The target is superoxide reductase from Eubacteriales.

Target sequence: MTNGNMKKMRFYRCPACGNLLFSTDDADVTCCGAKLTNLVMHKPDEENALQIEHSDGEWYITAPHEMHREHYISFVAFLAGDTMIVKKQYPEWGLDVRLPYIRHGMLLWYCTRDGLFYQNI

Starting nanobody, with residues numbered sequentially along each chain: QVQLQESGGGLVQPGGSLRLSCAASGDISSIRGMGWYRQSPGKQRELVATINSKGFTFHVYSVKGRFTISRENAKNAWYLQMNSLKPEDTGVYYCHAWLRGGLNSWGQGTQVTVSS

Co-folded model of the target and the binder:
């Protein structure tokens, strides 16, 4: 997409502590004493799909997805041009995310049960 | 298609209570979840509470402990019980359905006014 190599972004999640980690290219990543592997991105199914709308100059992102301790979306990320925005999410929060209205970006989100999803927007 | 109709709004004094209702008709089986949103004067519409088809609920921090979303399956109806109302709760409240296939439906809104 861009010359900022956003296509080369790699994402990792530590299963021990839950940290979200990323690198701008291939890397050896370790957290909590363990080597992490690059997360595979998937297209969402119905259960993991987000509602994405343009509202008042923003992308407004909501969903009826579960948001409890054992099963929630832990982050939403937006890759657009040379910029990445990460919105950390927490159990017991609703998914209610606002992002700048930049067209032709990639939305990513991580479900603690089902893994990393993406959607171009 | 799903049609949503809200009721139960009105004028109330601070500290008072209201119960909003949302009746759904049409393709009920397509509903993945329901939410209440509100829009206060001069502000963007914002999520207030949700309930999904498995019965999991969420309430935003500003209303947690005061508002309760619920569902009555026999009537295809959803409710928002609003207690300890404050002037900042004033706004138009909308019922919203997330539907299969990335579709959604909105009610027309019901006015809630909290003033002394």
């Amino acid at each position: 997409m861009t010359n900022g190599n956003m296509k080369k972004m790699r994402f990792y999640r530590c299963p021990a502590c839950g940290n979200l980690l990323f690198s701008t290219d291939d890397a050896d990543v370790t957290c909590c004493g363990a080597k992490l592997t690059n997360l595979v991105m998937h297209k969402p199914d119905e259960e993991n799909a987000l509602q994405i709308e343009h509202s008042d100059g923003e992308w407004y992102i909501t969903a009826p997805h579960e948001m409890h301790r054992e099963h929630y979306i832990s982050f939403v990320a937006f890759l657009a041009g040379d910029t990445m925005i990460v919105k950390k999410q927490y159990p017991e929060w609703g998914l209610d995310v606002r992002l700048p209205y930049i067209r032709h970006g990639m939305l990513l989100w991580y479900c603690t049960r089902d893994g990393l999803f993406y959607q171009n927007i | 298609q799903v049609q949503l109709q809200e009721s139960g709004g009105g004028l109330v004094q601070p500290g008072g209570s209201l119960r909003l209702s949302c009746a759904a008709s049409g393709d009920i089986s397509s509903i993945r979840g329901m939410g209440w949103y509100r829009q206060s004067p001069g502000k963007q519409r914002e999520l207030v509470a949700t309930i999904n088809s498995k019965g999991f609920t969420f309430h935003v921090y500003s209303v947690k402990g005061r508002f309760t979303i619920s569902r009555e399956n026999a009537k295809n109806a959803w409710y928002l019980q609003m207690n300890s109302l404050k002037p900042e709760d004033t706004g138009v409240y909308y019922c919203h359905a997330w539907l299969r296939g990335g579709l959604n439906s909105w009610g027309q809104g019901t006015q809630v006014t909290v003033s002394s």

All structures and binding outcomes here are computed predictions, and none comes from an assay.

What happens with N52R, in the binder's CDR2? Asn52 rests against the target's Pro64 and hydrogen bonds to its backbone. The mutation is predicted to be very harmful, and the starting design stays. The candidate has no reliable binding pose, so its contacts are unknown. A short amide can reach a nearby backbone neatly, whereas arginine probably overshoots it.

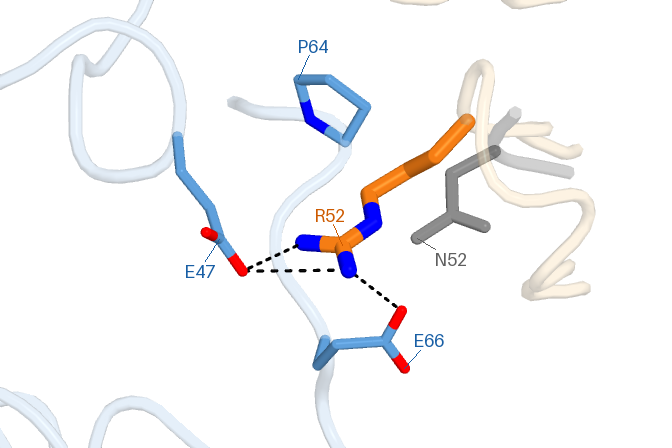
N52R near the target's Glu47, Pro64 and Glu66, with the old side chain in gray, the new one in orange and target residues in blue. Each close-up shows one of several predicted models, with close polar atoms joined by dashes; only those that persist from model to model count as bonds in the text.

What does G101I do in CDR3? The binder's Gly101 makes a backbone hydrogen bond to the target's Glu46. This mutation is predicted to be harmless but brings no gain, so it is not kept. Ile101 preserves the bond and adds contact with the target's Asp45, Glu46 and Ala49. There seems to be room here, but a largely acidic surface may offer little reward for a hydrophobic group.

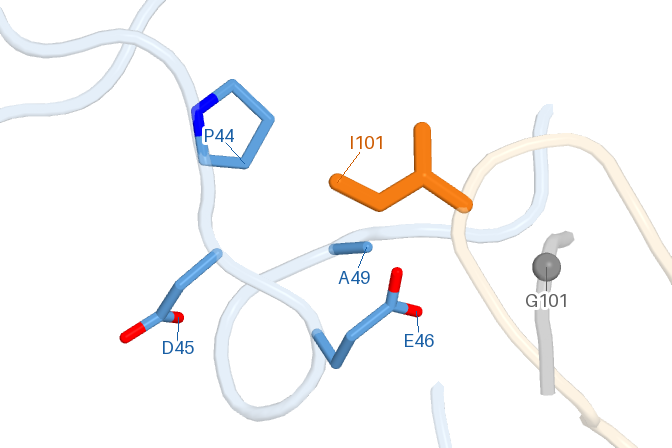
G101I beside the target's Pro44, Asp45, Glu46 and Ala49.

How does G33V fare in CDR1? The binder's Gly33 only grazes the target's Pro64. Valine is predicted to be severely harmful and is dropped. No dependable complex emerges. Glycine may be what lets the binder approach Pro64 so closely, or the loop may need its backbone flexibility.

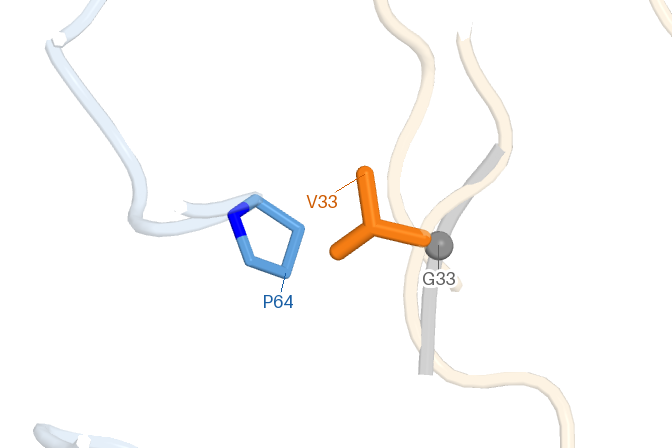
G33V, overlaid on the earlier design's pose, with the target's Pro64.

What about W98Q, in CDR3? The binder's Trp98 lies across the target's Gln51, Thr62, Ala63 and Pro64. The change is predicted to be highly harmful, and tryptophan stays. The candidate cannot be placed on the target with confidence. A slim, polar glutamine probably cannot replace the broad ring that covers this junction of strand and loop.

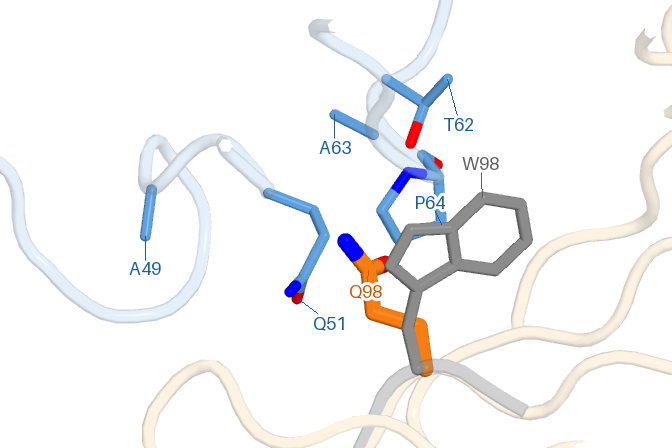
W98Q, overlaid on the earlier design's pose, with the target's Ala49, Gln51, Thr62, Ala63 and Pro64.

What comes of N104S, further along CDR3? The binder's Asn104 sits against the target's Gln51. The mutation is predicted to be helpful, and this candidate becomes the best design so far. Ser104 still touches Gln51. In the binder's framework, Leu47 gains contact with the target's Gly94, while Gln44 loses contact with the target's Asp56. The contacts do not clearly explain the gain, though a smaller side chain may let the surfaces settle together.

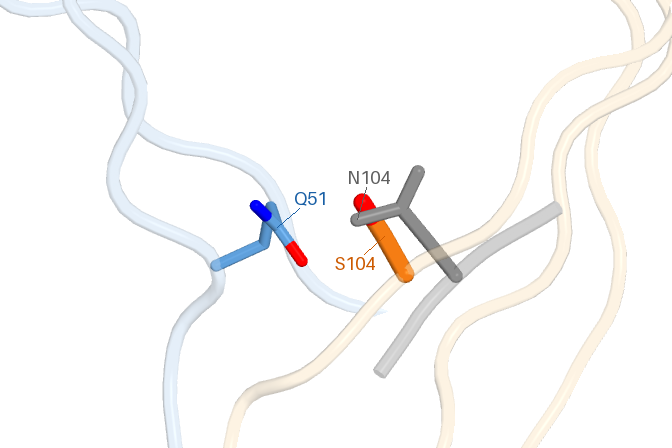
N104S next to the target's Gln51.

How does S104K compare? The binder's newly adopted Ser104 touches the target's Gln51. Lysine is predicted to be harmful, so serine remains. Lys104 keeps that contact and forms a salt bridge with the target's Glu53. The binder's Leu47 trades its Gly94 contact for a backbone hydrogen bond to the target's Tyr60, and its Gln44 returns to Asp56. The charge pair may not repay the cost of accommodating a long, flexible side chain.

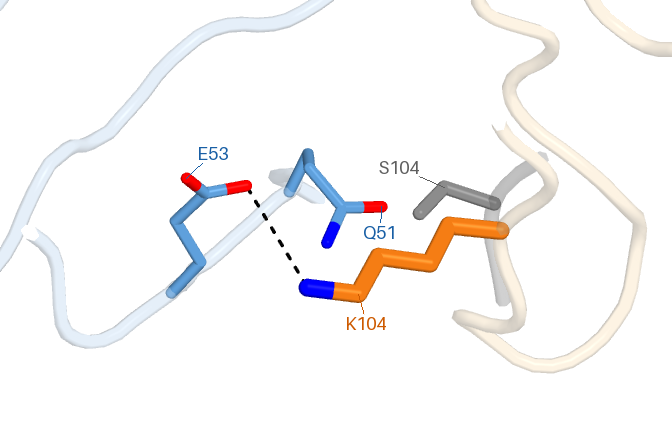
S104K with the target's Gln51 and Glu53.

What does G33E do? The binder's Gly33 has only its faint contact with the target's Pro64. Glutamate is predicted to be very harmful and is set aside. The binding pose becomes uncertain. Since uncharged valine fares as poorly, the loss of glycine is a likelier cause than the charge.

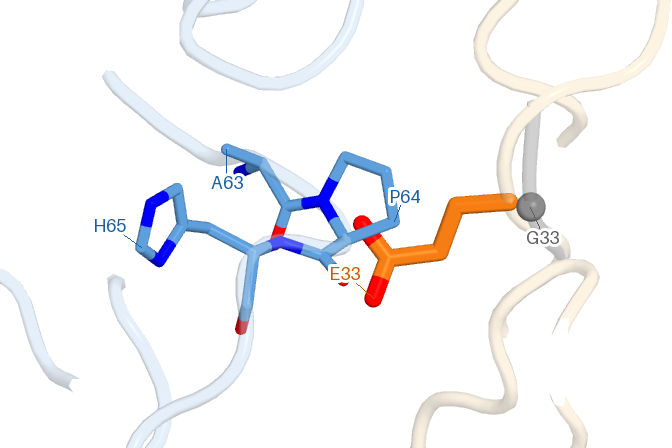
G33E, overlaid on the earlier design's pose, with the target's Ala63, Pro64 and His65.

And S104A? The binder's Ser104 brings a small hydroxyl-bearing side chain up to the target's Gln51. Alanine is predicted to be harmless, with no advantage, and serine is retained. Ala104 still touches Gln51, although the binder's Leu47 loses the target's Gly94. With serine and alanine both ahead of asparagine and lysine, small size appears to matter more than the hydroxyl.

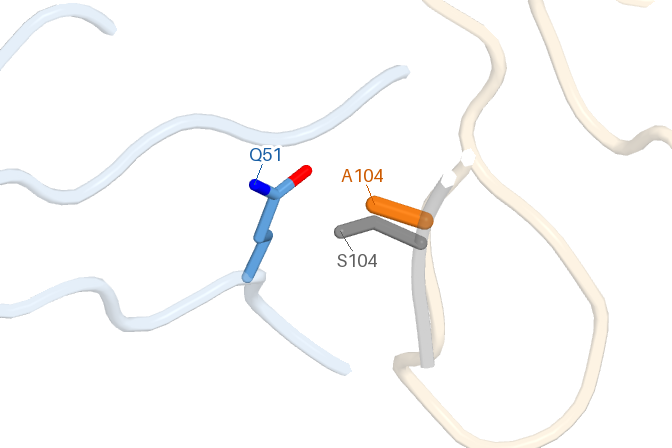
S104A next to the target's Gln51.

What is the effect of F58Y, in CDR2? In the best design so far, the binder's Phe58 leans on the target's Glu92 and Trp93. The mutation is predicted to be neutral and is not carried forward. Tyr58 contacts Trp93 and Gly94 instead. Nearby, the binder's Gln44 and Leu47 rearrange their contacts, and its Trp98 loses a hydrogen bond to the target's Thr62. The added hydroxyl finds no steady partner, so tyrosine probably acts much like phenylalanine.

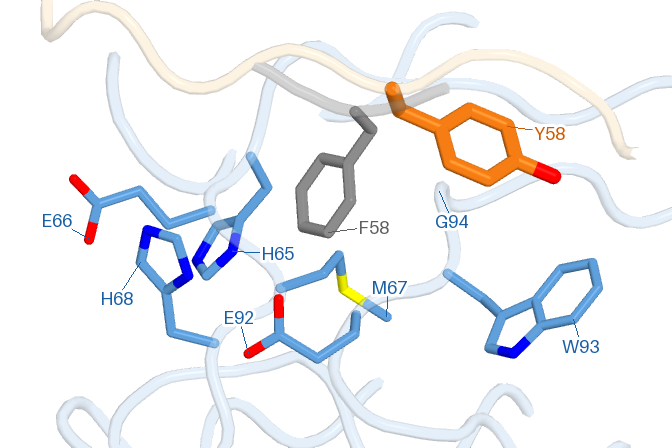
F58Y among the target's His65, Glu66, Met67, His68, Glu92, Trp93 and Gly94.

How does W98I turn out? The binder's Trp98 covers the target's Gln51, Thr62, Ala63 and Pro64, and here also hydrogen bonds to Thr62. Isoleucine is predicted to be severely harmful, so it is discarded. No trustworthy pose is found. Hydrophobicity alone seems insufficient, as isoleucine has neither the flat face nor the ring NH of tryptophan.

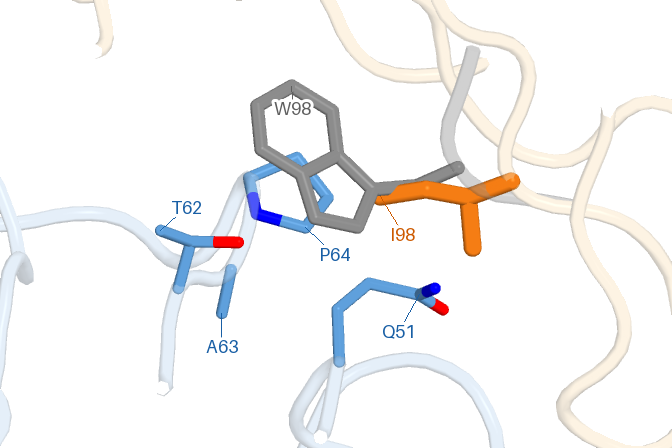
W98I with the target's Gln51, Thr62, Ala63 and Pro64.

What happens with G33Y? The binder's Gly33 just brushes the target's Pro64. This mutation is predicted to be highly harmful, and glycine stays. The candidate lacks a well-defined binding mode. Aromatic rings often stack well against proline, but there is probably no room for one at this position.

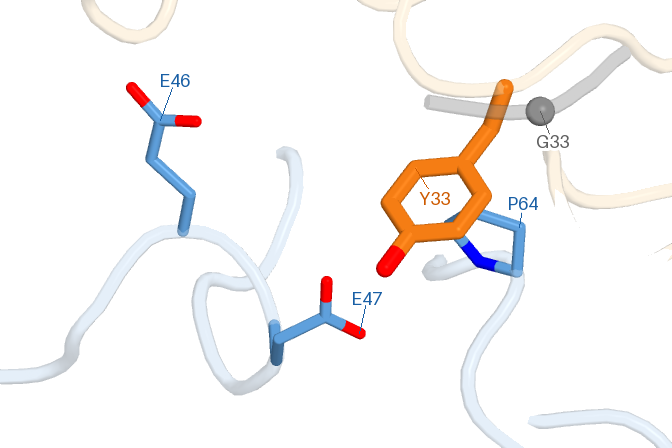
G33Y near the target's Glu46, Glu47 and Pro64.

What about W98H? The binder's Trp98 spans the target's Gln51 and the stretch from Thr62 to Pro64, with a hydrogen bond to Thr62. Histidine is predicted to be very harmful and is not adopted. The modelled complex is too uncertain to interpret. Histidine offers both an aromatic ring and an NH, which suggests that the size and reach of tryptophan's double ring matter too.

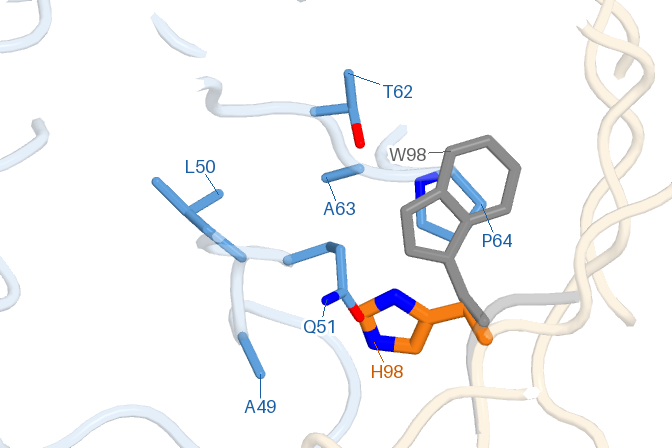
W98H with the target's Ala49, Leu50, Gln51, Thr62, Ala63 and Pro64.

What does G102Q do in CDR3? The binder's Gly102 makes only marginal contact with the target's Gln51. The mutation is predicted to be helpful, and it joins N104S in the best design so far. Gln102 rests on the target's Ala49 and hydrogen bonds to Gln119 and the backbone of Leu50, while its own backbone bonds to Gln51. Its amide, which can both donate and accept hydrogen bonds, seems to reach polar groups that glycine leaves unused.

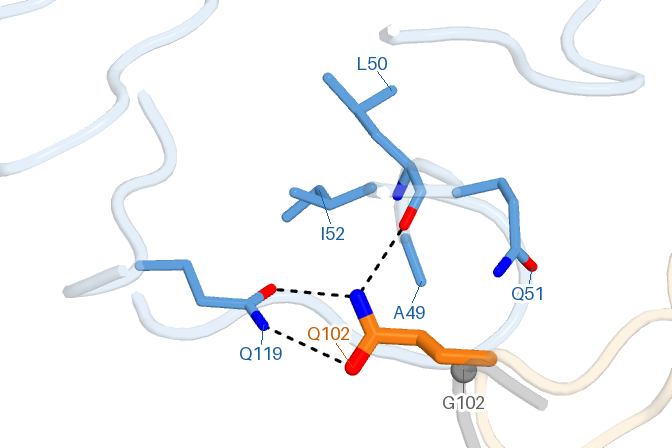
G102Q with the target's Ala49, Leu50, Gln51, Ile52 and Gln119.

How does Q102L compare? The binder's Gln102 touches the target's Ala49 and hydrogen bonds with Leu50, Gln51 and Gln119. Leucine is predicted to be harmful, and glutamine remains. Leu102 keeps the Ala49 contact and the backbone bond to Gln51 but loses the bonds to Leu50 and Gln119. A new salt bridge between the binder's Arg32 and the target's Glu46 does not compensate. Glutamine's benefit therefore probably lies in its polar tip more than its bulk.

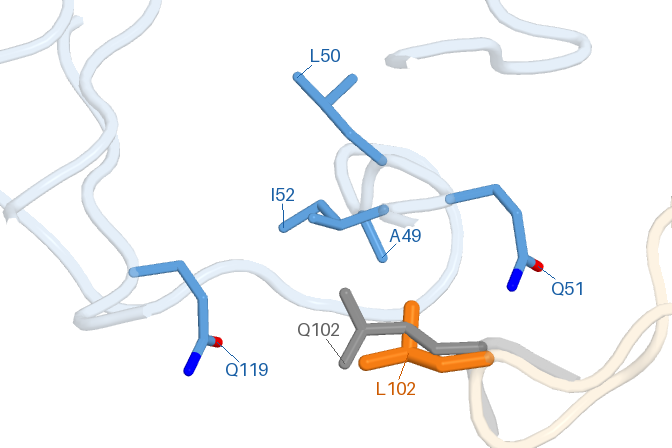
Q102L with the target's Ala49, Leu50, Gln51, Ile52 and Gln119.

What does W98I do now that Gln102 is present? The binder's Trp98 still lies over the target's Gln51, Thr62, Ala63 and Pro64 and bonds to Thr62. Once again the mutation is predicted to be severely harmful and is left out. As before, no credible pose results. The neighboring hydrogen bonds from Gln102 apparently cannot stand in for the tryptophan.

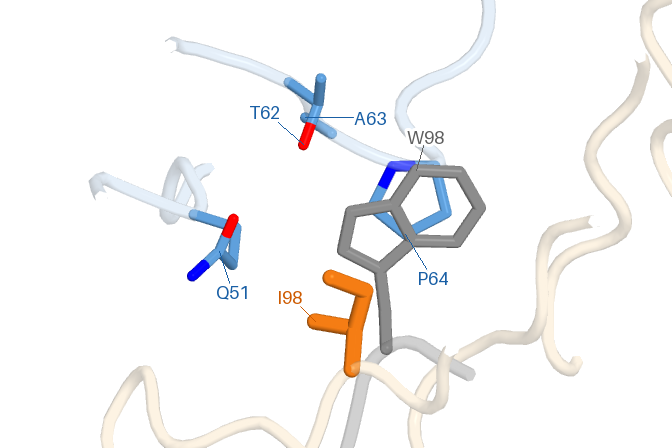
W98I in the design carrying Gln102, with the target's Gln51, Thr62, Ala63 and Pro64.

What comes of T57S, in CDR2? The binder's Thr57 has no lasting contact with the target. The swap is predicted to be harmless, without improving anything, so threonine stays. Ser57 also stays clear of the target, though a salt bridge appears between the binder's Arg45 and the target's Glu53. Removing a methyl group that takes no part in the interface would be expected to matter little.

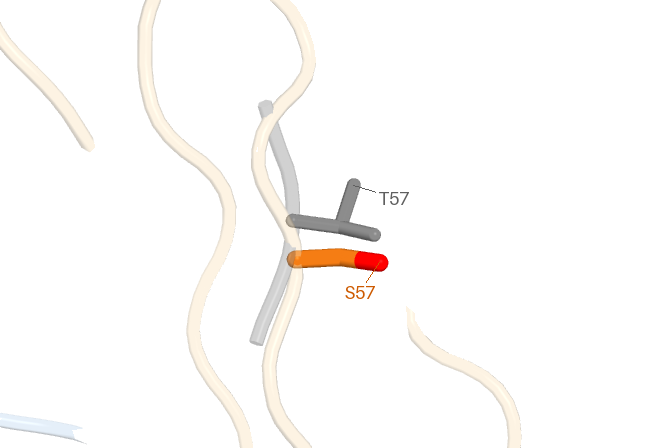
T57S, with no target residue close enough to be drawn.

And G33R? The binder's Gly33 lies at the edge of contact with the target's Pro64. Arginine is predicted to be very harmful and is not kept. The candidate has no convincing placement on the target. Branched, acidic, aromatic and basic replacements all behave alike, which points to tight space or a backbone shape that needs glycine.

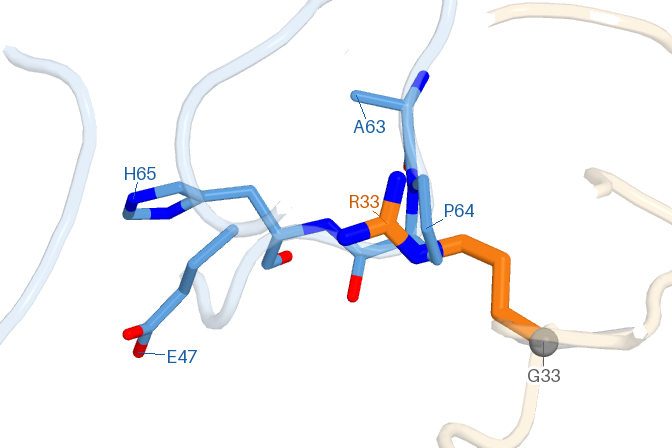
G33R, overlaid on the earlier design's pose, with the target's Glu47, Ala63, Pro64 and His65.

How does F58L fare? The binder's Phe58 now sits against the target's Glu92, Trp93 and Gly94. Leucine is predicted to be helpful and enters the best design so far, alongside Gln102 and Ser104. Leu58 keeps those contacts and also reaches the target's Met67. Elsewhere, the binder's Arg32 forms a salt bridge with the target's Glu46, and its Trp106 hydrogen bonds to the target's Glu53. A compact, branched side chain may fit between Met67 and Trp93 better than the ring of phenylalanine or tyrosine.

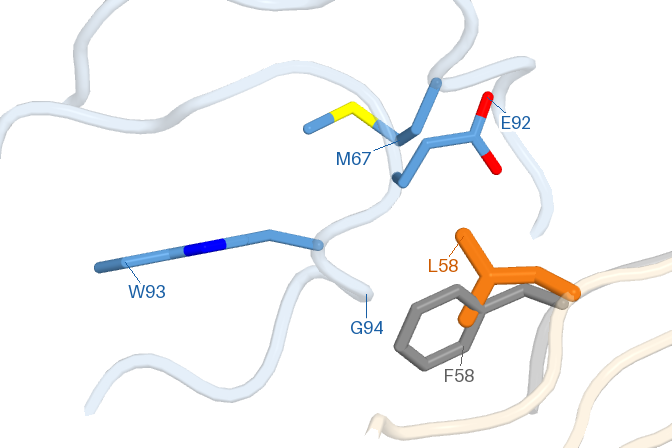
F58L with the target's Met67, Glu92, Trp93 and Gly94.

What is the effect of F56T, also in CDR2? The binder's Phe56 lies against the target's Glu66 and His68. The mutation is predicted to be harmless but no better, and phenylalanine is retained. Thr56 only skims His68, while the binder's Thr57 gains a backbone hydrogen bond to that histidine and its Leu58 moves against it. In exchange, the binder loses the bond from Asn52 to Pro64 and the contacts of Leu58 with Trp93 and Gln102 with Ala49. These gains and losses may roughly cancel.

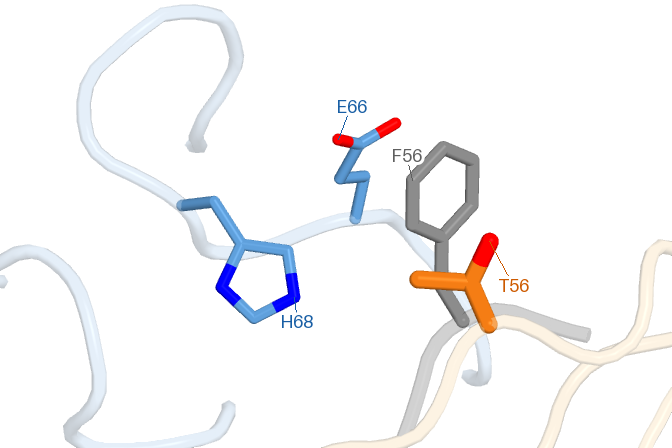
F56T with the target's Glu66 and His68.

The best design overall carries F58L, G102Q and N104S. It is predicted to bind far better than the starting nanobody, and its interface is modelled with confidence.

Final sequence: QVQLQESGGGLVQPGGSLRLSCAASGDISSIRGMGWYRQSPGKQRELVATINSKGFTLHVYSVKGRFTISRENAKNAWYLQMNSLKPEDTGVYYCHAWLRGQLSSWGQGTQVTVSS

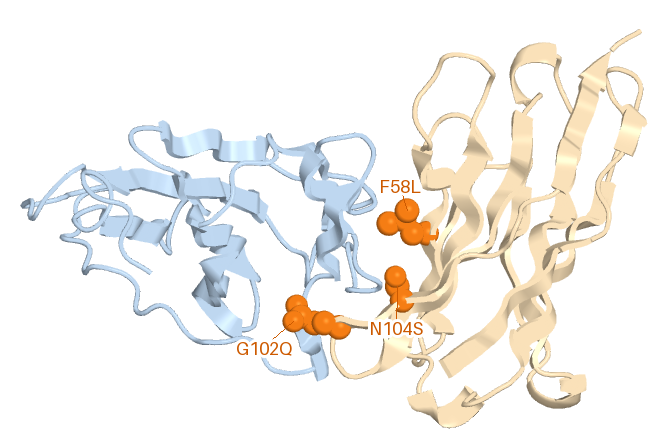
The whole final complex, with the target in pale blue, the binder in pale orange and the side chains that differ from the start as orange spheres.

What does this target want from a binder? The predictions favor a close fit around the target's Pro64, built from the binder's Trp98, Asn52 and Gly33. Tryptophan supplies a broad face and a hydrogen bond to Thr62, asparagine a short link to the target's backbone, and glycine probably the clearance. Every replacement tried at these positions is predicted to be very harmful.

Around that core, the predictions favor glutamine at binder position 102 for hydrogen bonds to the target's Leu50 and Gln119, leucine at 58 against Met67 and Trp93, and a small residue at 104 beside Gln51, where the final serine also bonds to Glu53. The binder's Arg32 and Lys54 pair with the target's Glu46 and Glu47, and its framework meets the target around Glu58, Thr62, Asp96 and Arg98, though no mutation tests those contacts. Binder positions 56, 57 and 101 tolerate the changes tried. The predictions argue against a nonpolar side chain at 102 and a long one at 104, even when it makes a salt bridge.